A binder for this site on an integrase from Actinomycetes had to meet mixed chemistry: leucines and other nonpolar groups on short helices, loops with backbone available for hydrogen bonding, and scattered arginines. The problem was to cover the greasy parts while accommodating the polar ones. All structures and changes in binding described here were computed from predicted interfaces, and none was measured.

The target sequence was: MAACKAVRGMTREELLALPVAVDLDTANKALTIGRSTGYALAKRGEYPVTVLKLGNAYRVVTEELHRLLGVTVGGGAGGTGLAA

The starting binder, a nanobody, was: QVQLVESGGGLVQAGGSLRLSCAVSGRTLDIVAVGWFRQAPGKEREFVATIWWRVGFALYADSVKGRFTISRDTAKNMVFLQMNSLKIEDTALYYCAVRELEDREYLDSVEGYSYWGQGTQVTVSS

This is the structural model for those sequences.
């Protein structure tokens, strides 16, 4: 059922479309955690996935978000997971 | 599709400890997080703690941070809440809840979880 008033995290399709690495705001949205909470976790080294700090910028590898959220759990495809 | 059964509640004196358990069964491959919420009489259900199923990282409400510890055993499909230094205001019905990928509300909100247990009562006496 669509929820017109719901705060939207990301759909499976949106998660799969992310670039290889994303900023912290994008990662927080994917994980549905608040911005201030996400920044605090990253600063304390308690973010649920690996956070790379490059100068004053935080970067998160999209593959780790996919693994945590189970975006490809169950193989997604009908079969043994054979690569193309 | 997911079933949850809480246990371990009871009566304890202030300053004491209890350990709650949540057994998760059914379709468990889609679990993103398992959380604990509580509801005191006359109050709304509130977030206590949650743990990311696949990575074991935890998030806590400020009111319990440093006193409560959430953990999970993925081999046994169990989640635990160790509650130390209990206060009278911790008295509540405690629920475990499951979050899946399709749950897109905030991780620390009731609306962020689709499957719920029946609850286990924790009563802290002076």
């Amino acid at each position: 059922m669509a929820a017109c008033k719901a705060v939207r995290g990301m759909t499976r399709e949106e998660l799969l479309a992310l670039p290889v690495a994303v900023d912290l705001d994008t990662a927080n949205k994917a994980l549905t955690i608040g911005r201030s909470t996400g920044y605090a976790l990253a600063k304390r080294g308690e973010y649920p996935v690996t956070v790379l700090k490059l100068g004053n910028a935080y970067r998160v590898v999209t593959e780790e978000l996919h693994r945590l959220l189970g975006v490809t759990v169950g193989g997604g495809a009908g079969g043994t997971g054979l690569a193309a | 599709q997911v079933q949850l059964v809480e246990s371990g509640g009871g009566l304890v004196q202030a300053g004491g400890s209890l350990r709650l358990s949540c057994a998760v069964s059914g379709r468990t491959l889609d679990i993103v997080a398992v959380g604990w919420f509580r509801q005191a009489p006359g109050k709304e259900r509130e977030f206590v703690a949650t743990i990311w199923w696949r990575v074991g990282f935890a998030l806590y409400a400020d009111s319990v941070k440093g006193r409560f510890t959430i953990s999970r055993d993925t081999a046994k499909n169990m989640v635990f809440l160790q509650m130390n230094s209990l206060k009278i205001e911790d008295t509540a019905l405690y629920y475990c809840a499951v979050r899946e990928l399709e749950d897109r509300e905030y991780l620390d909100s009731v609306e962020g979880y689709s499957y719920w247990g029946q609850g286990t009562q924790v009563t802290v006496s002076s």

Residues are numbered sequentially along each chain, without an antibody numbering scheme. The binder's CDR2 loop lay against target Pro48 and Leu68, while its CDR3 reached target Thr32, Ile33 and the segment from Val7 to Arg12. Each candidate carried one swap in the binder and was compared with the incumbent, the best design up to that point.

The first candidate, p.Arg99Leu, replaced a CDR3 arginine that hydrogen-bonded to target Thr32 and rested against it. Predicted binding was greatly reduced, and the starting design stayed. The complex could not be placed with confidence, so no new contacts could be read. Leucine's inability to form a side-chain hydrogen bond was a plausible cause.

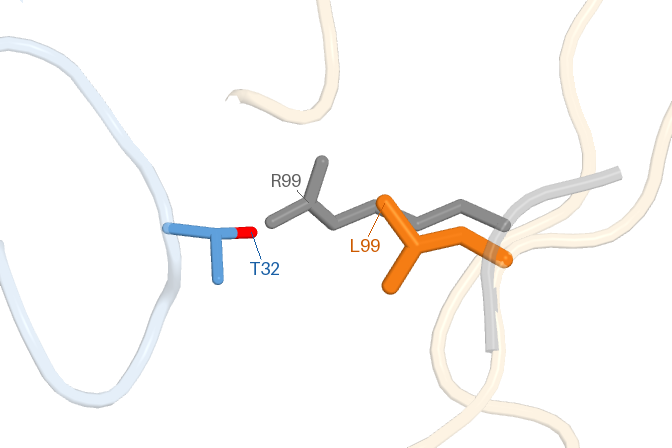
The p.Arg99Leu swap beside target Thr32, with the old side chain gray, the new one orange and the target blue. These views use one predicted model apiece and draw its polar contacts as dashes; a bond that most other predictions lack is treated as absent in the text.

In CDR1, p.Leu29Trp changed a residue that only grazed target Val73. The modelled interface improved, and this candidate became the incumbent. Trp29 made no consistent contact with the target, so the contacts did not explain the gain.

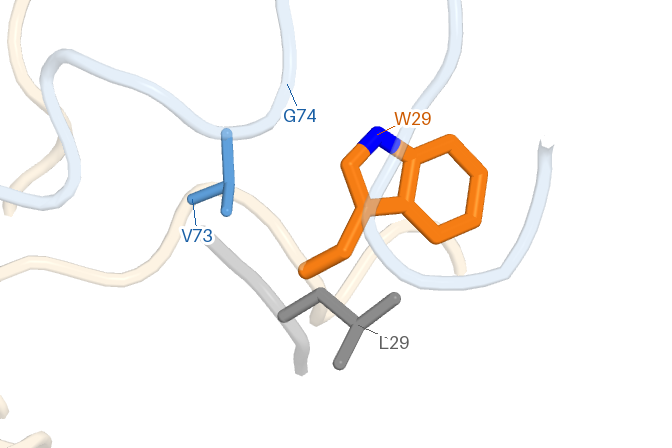
The p.Leu29Trp swap with target Val73 and Gly74.

Next came p.Leu107His in CDR3, where the leucine lay against target Ile33 and hydrogen-bonded to Thr32 through its backbone. The swap was predicted to be harmless but no better, and was not kept. Histidine preserved the backbone pairing and the Ile33 contact, and also bonded to the backbone of Thr32. A polar ring could apparently stand in for leucine here.

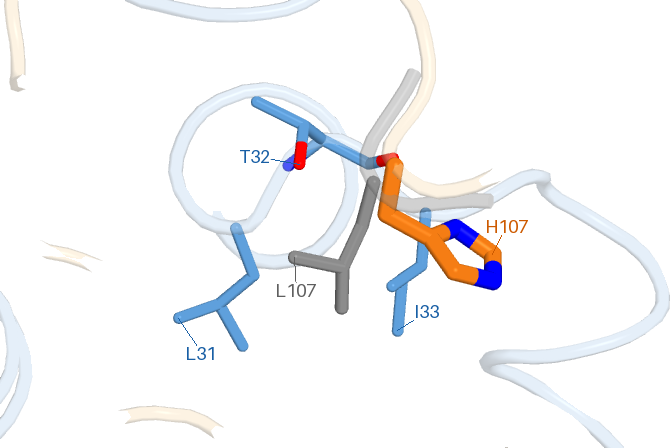
The p.Leu107His swap with target Leu31, Thr32 and Ile33.

The swap p.Asp30Asn removed a charge from a CDR1 residue with no regular target contact. Predicted binding was essentially unchanged, and the incumbent stayed. Asn30 was equally detached, which probably explained why the charge mattered so little.

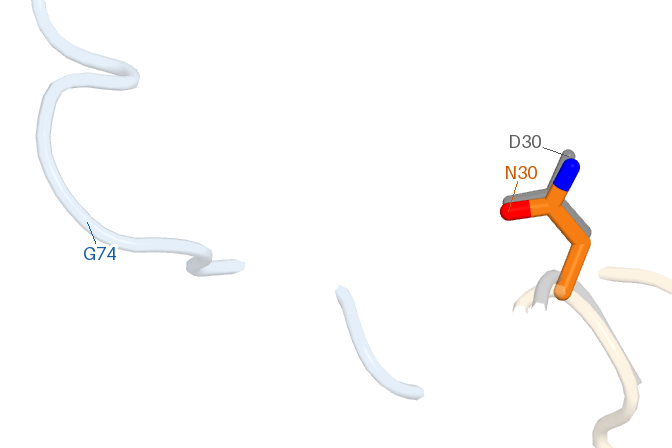
The p.Asp30Asn swap with target Gly74.

In CDR2, p.Phe57Lys replaced a ring that lay across target Glu46, Tyr47 and Pro48. The swap was predicted to be helpful and joined Trp29 in a new incumbent. Lys57 touched only Pro48, while binder Arg54 gained a hydrogen bond to the backbone of target Leu69. A flexible, positive side chain may have suited the neighborhood of acidic Glu46, although no salt bridge appeared.

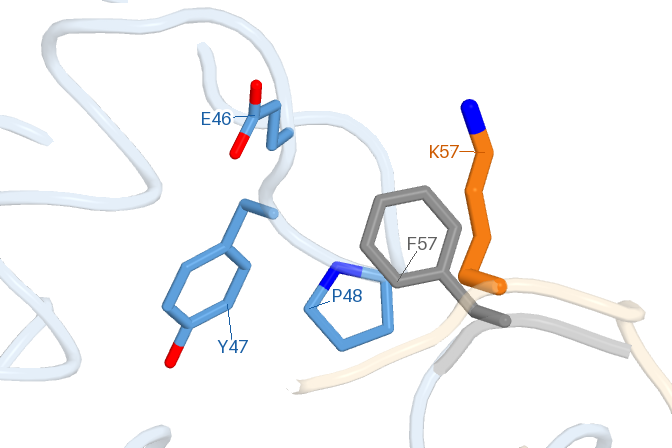
The p.Phe57Lys swap with target Glu46, Tyr47 and Pro48.

On this background p.Asp30Asn was tried again, with Asp30 still clear of the target. The modelled interface held level, and the swap was set aside. Asn30 found no partner, while binder Arg54 and Arg104 lost their bonds to the backbones of target Leu69 and Gly9, respectively. Those particular bonds could apparently lapse at little cost.

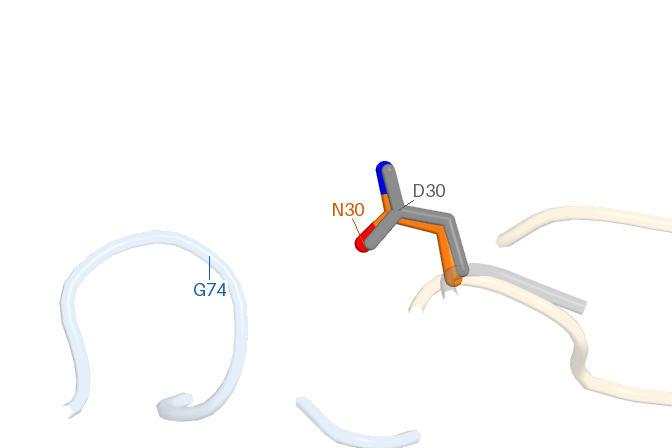
The p.Asp30Asn swap on the Lys57 background, with target Gly74.

The candidate p.Tyr106Asp altered a CDR3 tyrosine that leaned on target Arg8 and Ile33. Predicted binding stayed about the same, so tyrosine was retained. Asp106 formed a salt bridge with Arg8 but no longer reached Ile33. The ion pair may simply have compensated for the lost packing, since charges give up favorable contact with water when they pair.

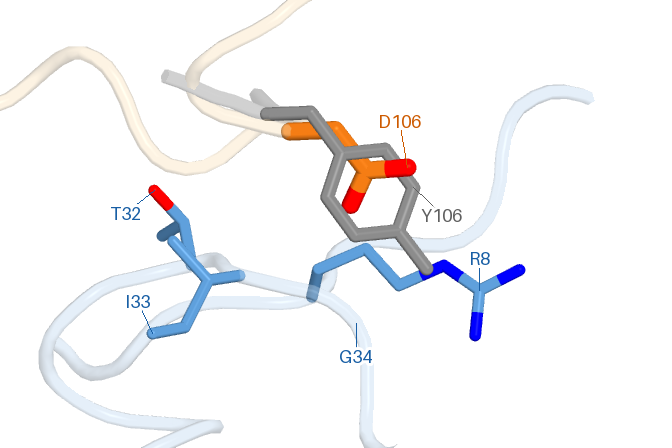
The p.Tyr106Asp swap with target Arg8, Thr32, Ile33 and Gly34.

With p.Arg99Phe, an aromatic ring replaced the arginine that bonded to target Thr32. The modelled interface deteriorated, and the candidate was dropped. Phe99 still touched Thr32 but could not hydrogen-bond to it, and binder Leu101 exchanged its contact with target Arg12 for one with Leu69. Together with the leucine result, this suggested that nonpolar bulk could not replace a donor at position 99.

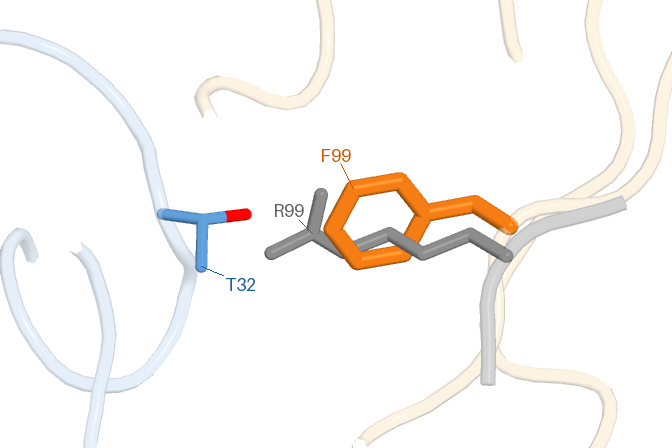
The p.Arg99Phe swap with target Thr32.

The swap p.Leu107Glu put an acid in place of the leucine that paired with target Thr32 and covered Ile33. It was predicted to be very harmful and was discarded. The binder shifted its pose, leaving Glu107 without a stable contact, and a new salt bridge between binder Asp62 and target Arg44 did not make up the loss. A carboxylate was probably too costly to hold against nonpolar Ile33.

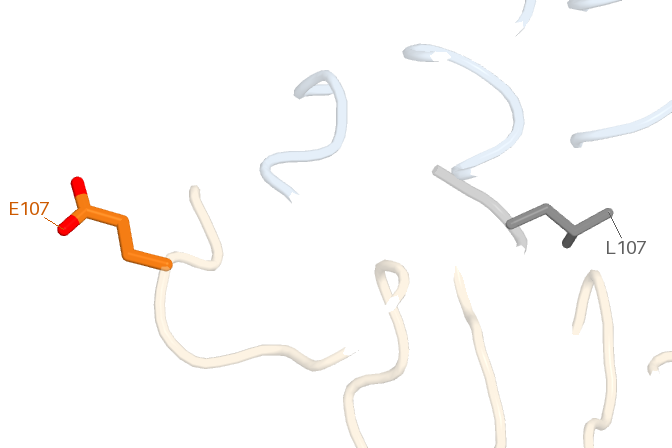
The p.Leu107Glu swap, with the old binder laid onto the new pose and no target residue close enough to be drawn.

Another candidate, p.Arg99Lys, exchanged one basic residue for another at the hydrogen bond to target Thr32. Predicted binding was improved, and the incumbent now carried Trp29, Lys57 and Lys99. Lysine kept both the bond and the packing. In addition, binder Leu101 reached target Leu15 and Leu69, and binder Tyr106 reached target Gly34. The smaller charged tip may have let CDR3 settle more closely while still supplying a donor.

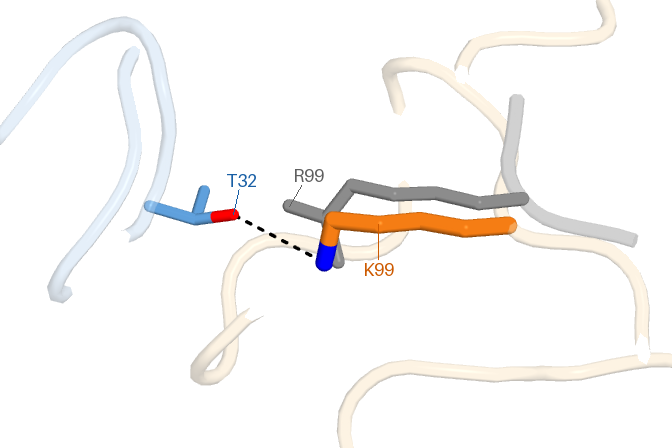
The p.Arg99Lys swap with target Thr32.

Back in CDR2, p.Arg54Tyr replaced an arginine that hydrogen-bonded to the backbones of target Leu68 and Leu69 and lay against Leu68 and Gly70. The swap was predicted to be harmful and was not adopted. Tyr54 touched Leu69 and Gly70 but formed no hydrogen bond to that backbone. These leucines end a helix, where free carbonyls attract positive donors, so arginine had probably served as a cap.

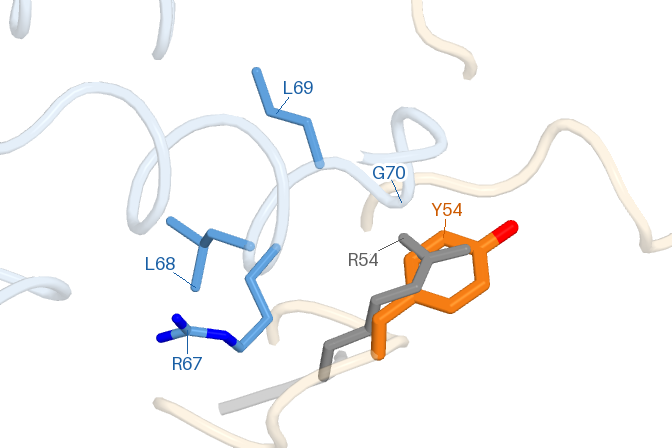
The p.Arg54Tyr swap with target Arg67, Leu68, Leu69 and Gly70.

The swap p.Leu107Asn placed a small amide at the position that paired with target Thr32 and rested on Ile33. It made no appreciable difference to predicted binding, and leucine stayed. Asn107 maintained the backbone pairing and the Ile33 contact, and its side chain bonded to Thr32. As with histidine, polarity without a full charge seemed acceptable.

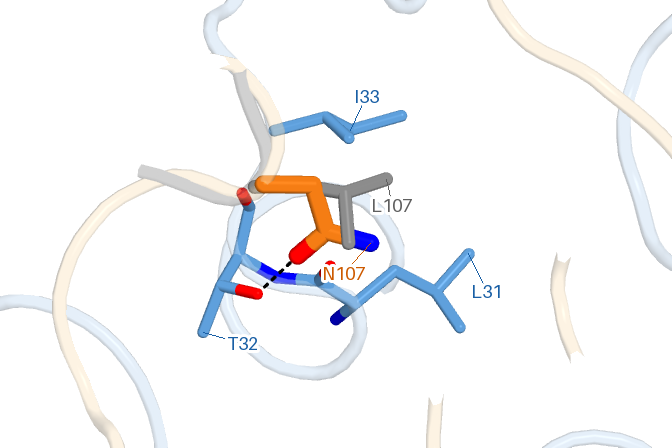
The p.Leu107Asn swap with target Leu31, Thr32 and Ile33.

With p.Leu107Arg, the same leucine beside target Thr32 and Ile33 gave way to a long basic side chain. The modelled interface deteriorated sharply, and the incumbent stood. Arg107 kept the backbone pairing but left Ile33, and binder Lys99 lost its bond to Thr32. Since glutamate had also fared badly, this position appeared to disfavor long, charged side chains of either sign.

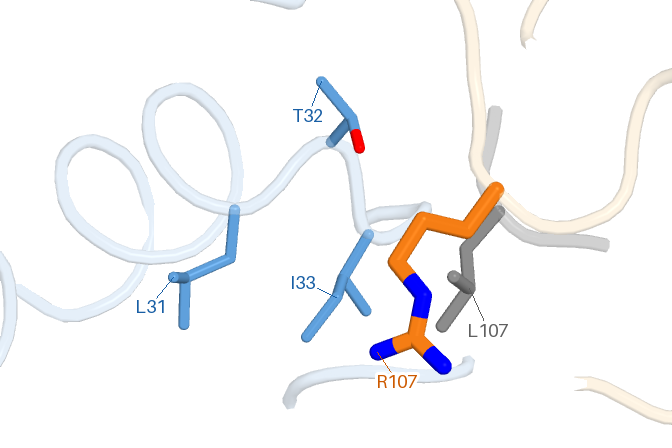
The p.Leu107Arg swap with target Leu31, Thr32 and Ile33.

The candidate p.Glu105Ser shortened a CDR3 residue that merely brushed target Arg8 and Thr32. Predicted binding was effectively unchanged, and the swap was left out. Ser105 had only glancing contact with target Ala6 and Thr32, suggesting that neither side chain contributed much.

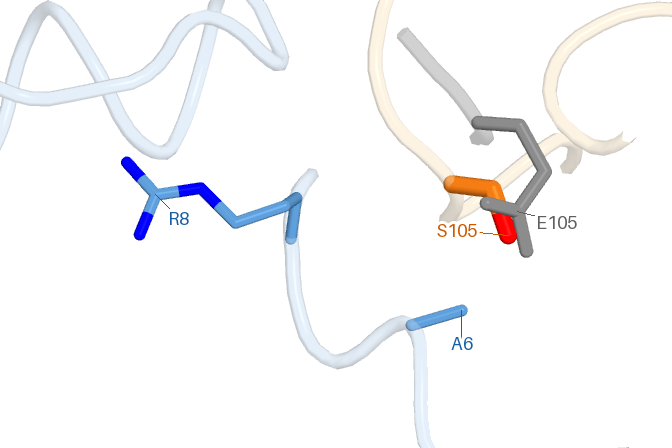
The p.Glu105Ser swap with target Ala6 and Arg8.

In p.Arg54His, an imidazole replaced the arginine that bonded to the backbones of target Leu68 and Leu69. Predicted binding was reduced, so arginine remained. His54 lay against Leu68, Leu69 and Gly70 without hydrogen-bonding to them. As with tyrosine, binder Leu59 lost target Thr37 and binder Leu101 lost target Val71. Both rings probably lacked the reach and charge to cap the helix.

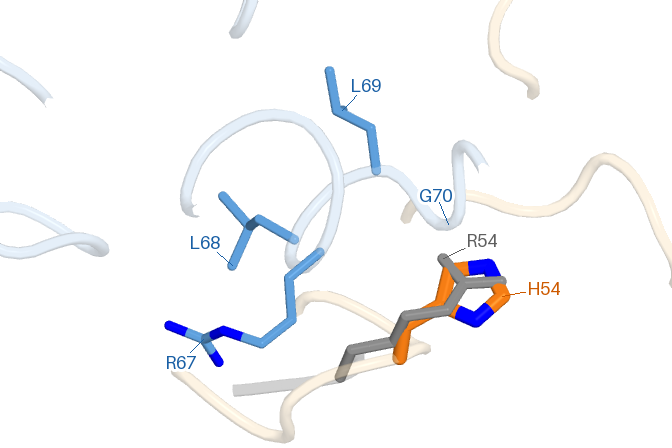
The p.Arg54His swap with target Arg67, Leu68, Leu69 and Gly70.

The swap p.Leu101Trp enlarged a CDR3 residue nestled among target Arg12, Leu15, Leu69 and Val71. It was predicted to be severely harmful and was rejected. Trp101 gained Thr11 but lost Val71, while binder Arg104 and Leu107 each lost a hydrogen bond to the target. The indole was likely too large for this hollow and disturbed the rest of the loop.

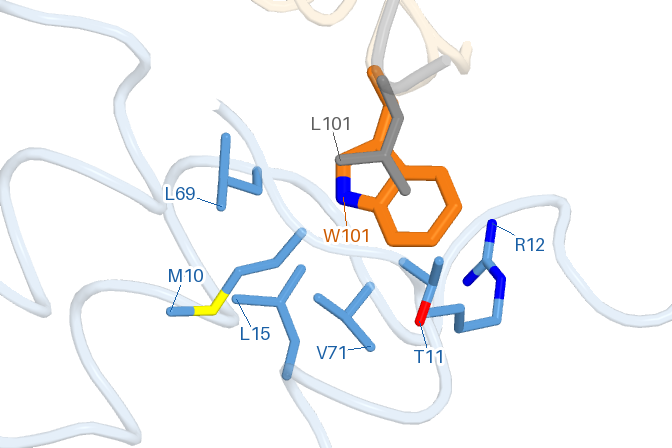
The p.Leu101Trp swap with target Met10, Thr11, Arg12, Leu15, Leu69 and Val71.

The best design overall was therefore p.Leu29Trp + p.Phe57Lys + p.Arg99Lys. Its predicted binding was greatly improved over the start, and its interface was modelled with confidence.

Its sequence was: QVQLVESGGGLVQAGGSLRLSCAVSGRTWDIVAVGWFRQAPGKEREFVATIWWRVGKALYADSVKGRFTISRDTAKNMVFLQMNSLKIEDTALYYCAVKELEDREYLDSVEGYSYWGQGTQVTVSS

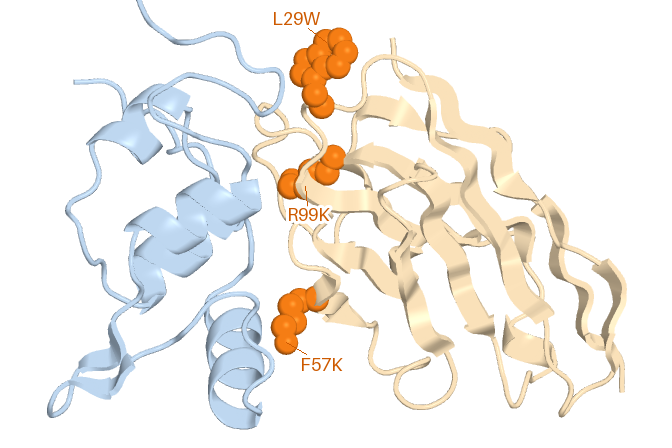
The final complex, with the target pale blue, the binder pale orange and the side chains that differ from the start as orange spheres.

For this target, the predictions favored well-placed hydrogen-bond donors alongside closely fitted nonpolar contacts. In CDR3, binder position 99 called for a basic donor to target Thr32, with lysine preferred to arginine. Position 101 suited leucine, set against target Leu15, Leu69 and Val71. Position 107 needed an uncharged side chain that preserved the backbone pairing with target Thr32 and the contact with Ile33; leucine, histidine and asparagine all served.

In CDR2, the predictions favored arginine at position 54 to meet the target's helix end, and lysine over phenylalanine at 57. Binder Trp52 and Val55 packed against target Leu68 but were never varied. Tryptophan was preferred at binder position 29 for no evident reason, while 30, 105 and 106 tolerated the swaps tried. The choices to avoid, by these predictions, were nonpolar side chains at 99, aromatic rings at 54, tryptophan's bulk at 101, and a charge of either sign at 107.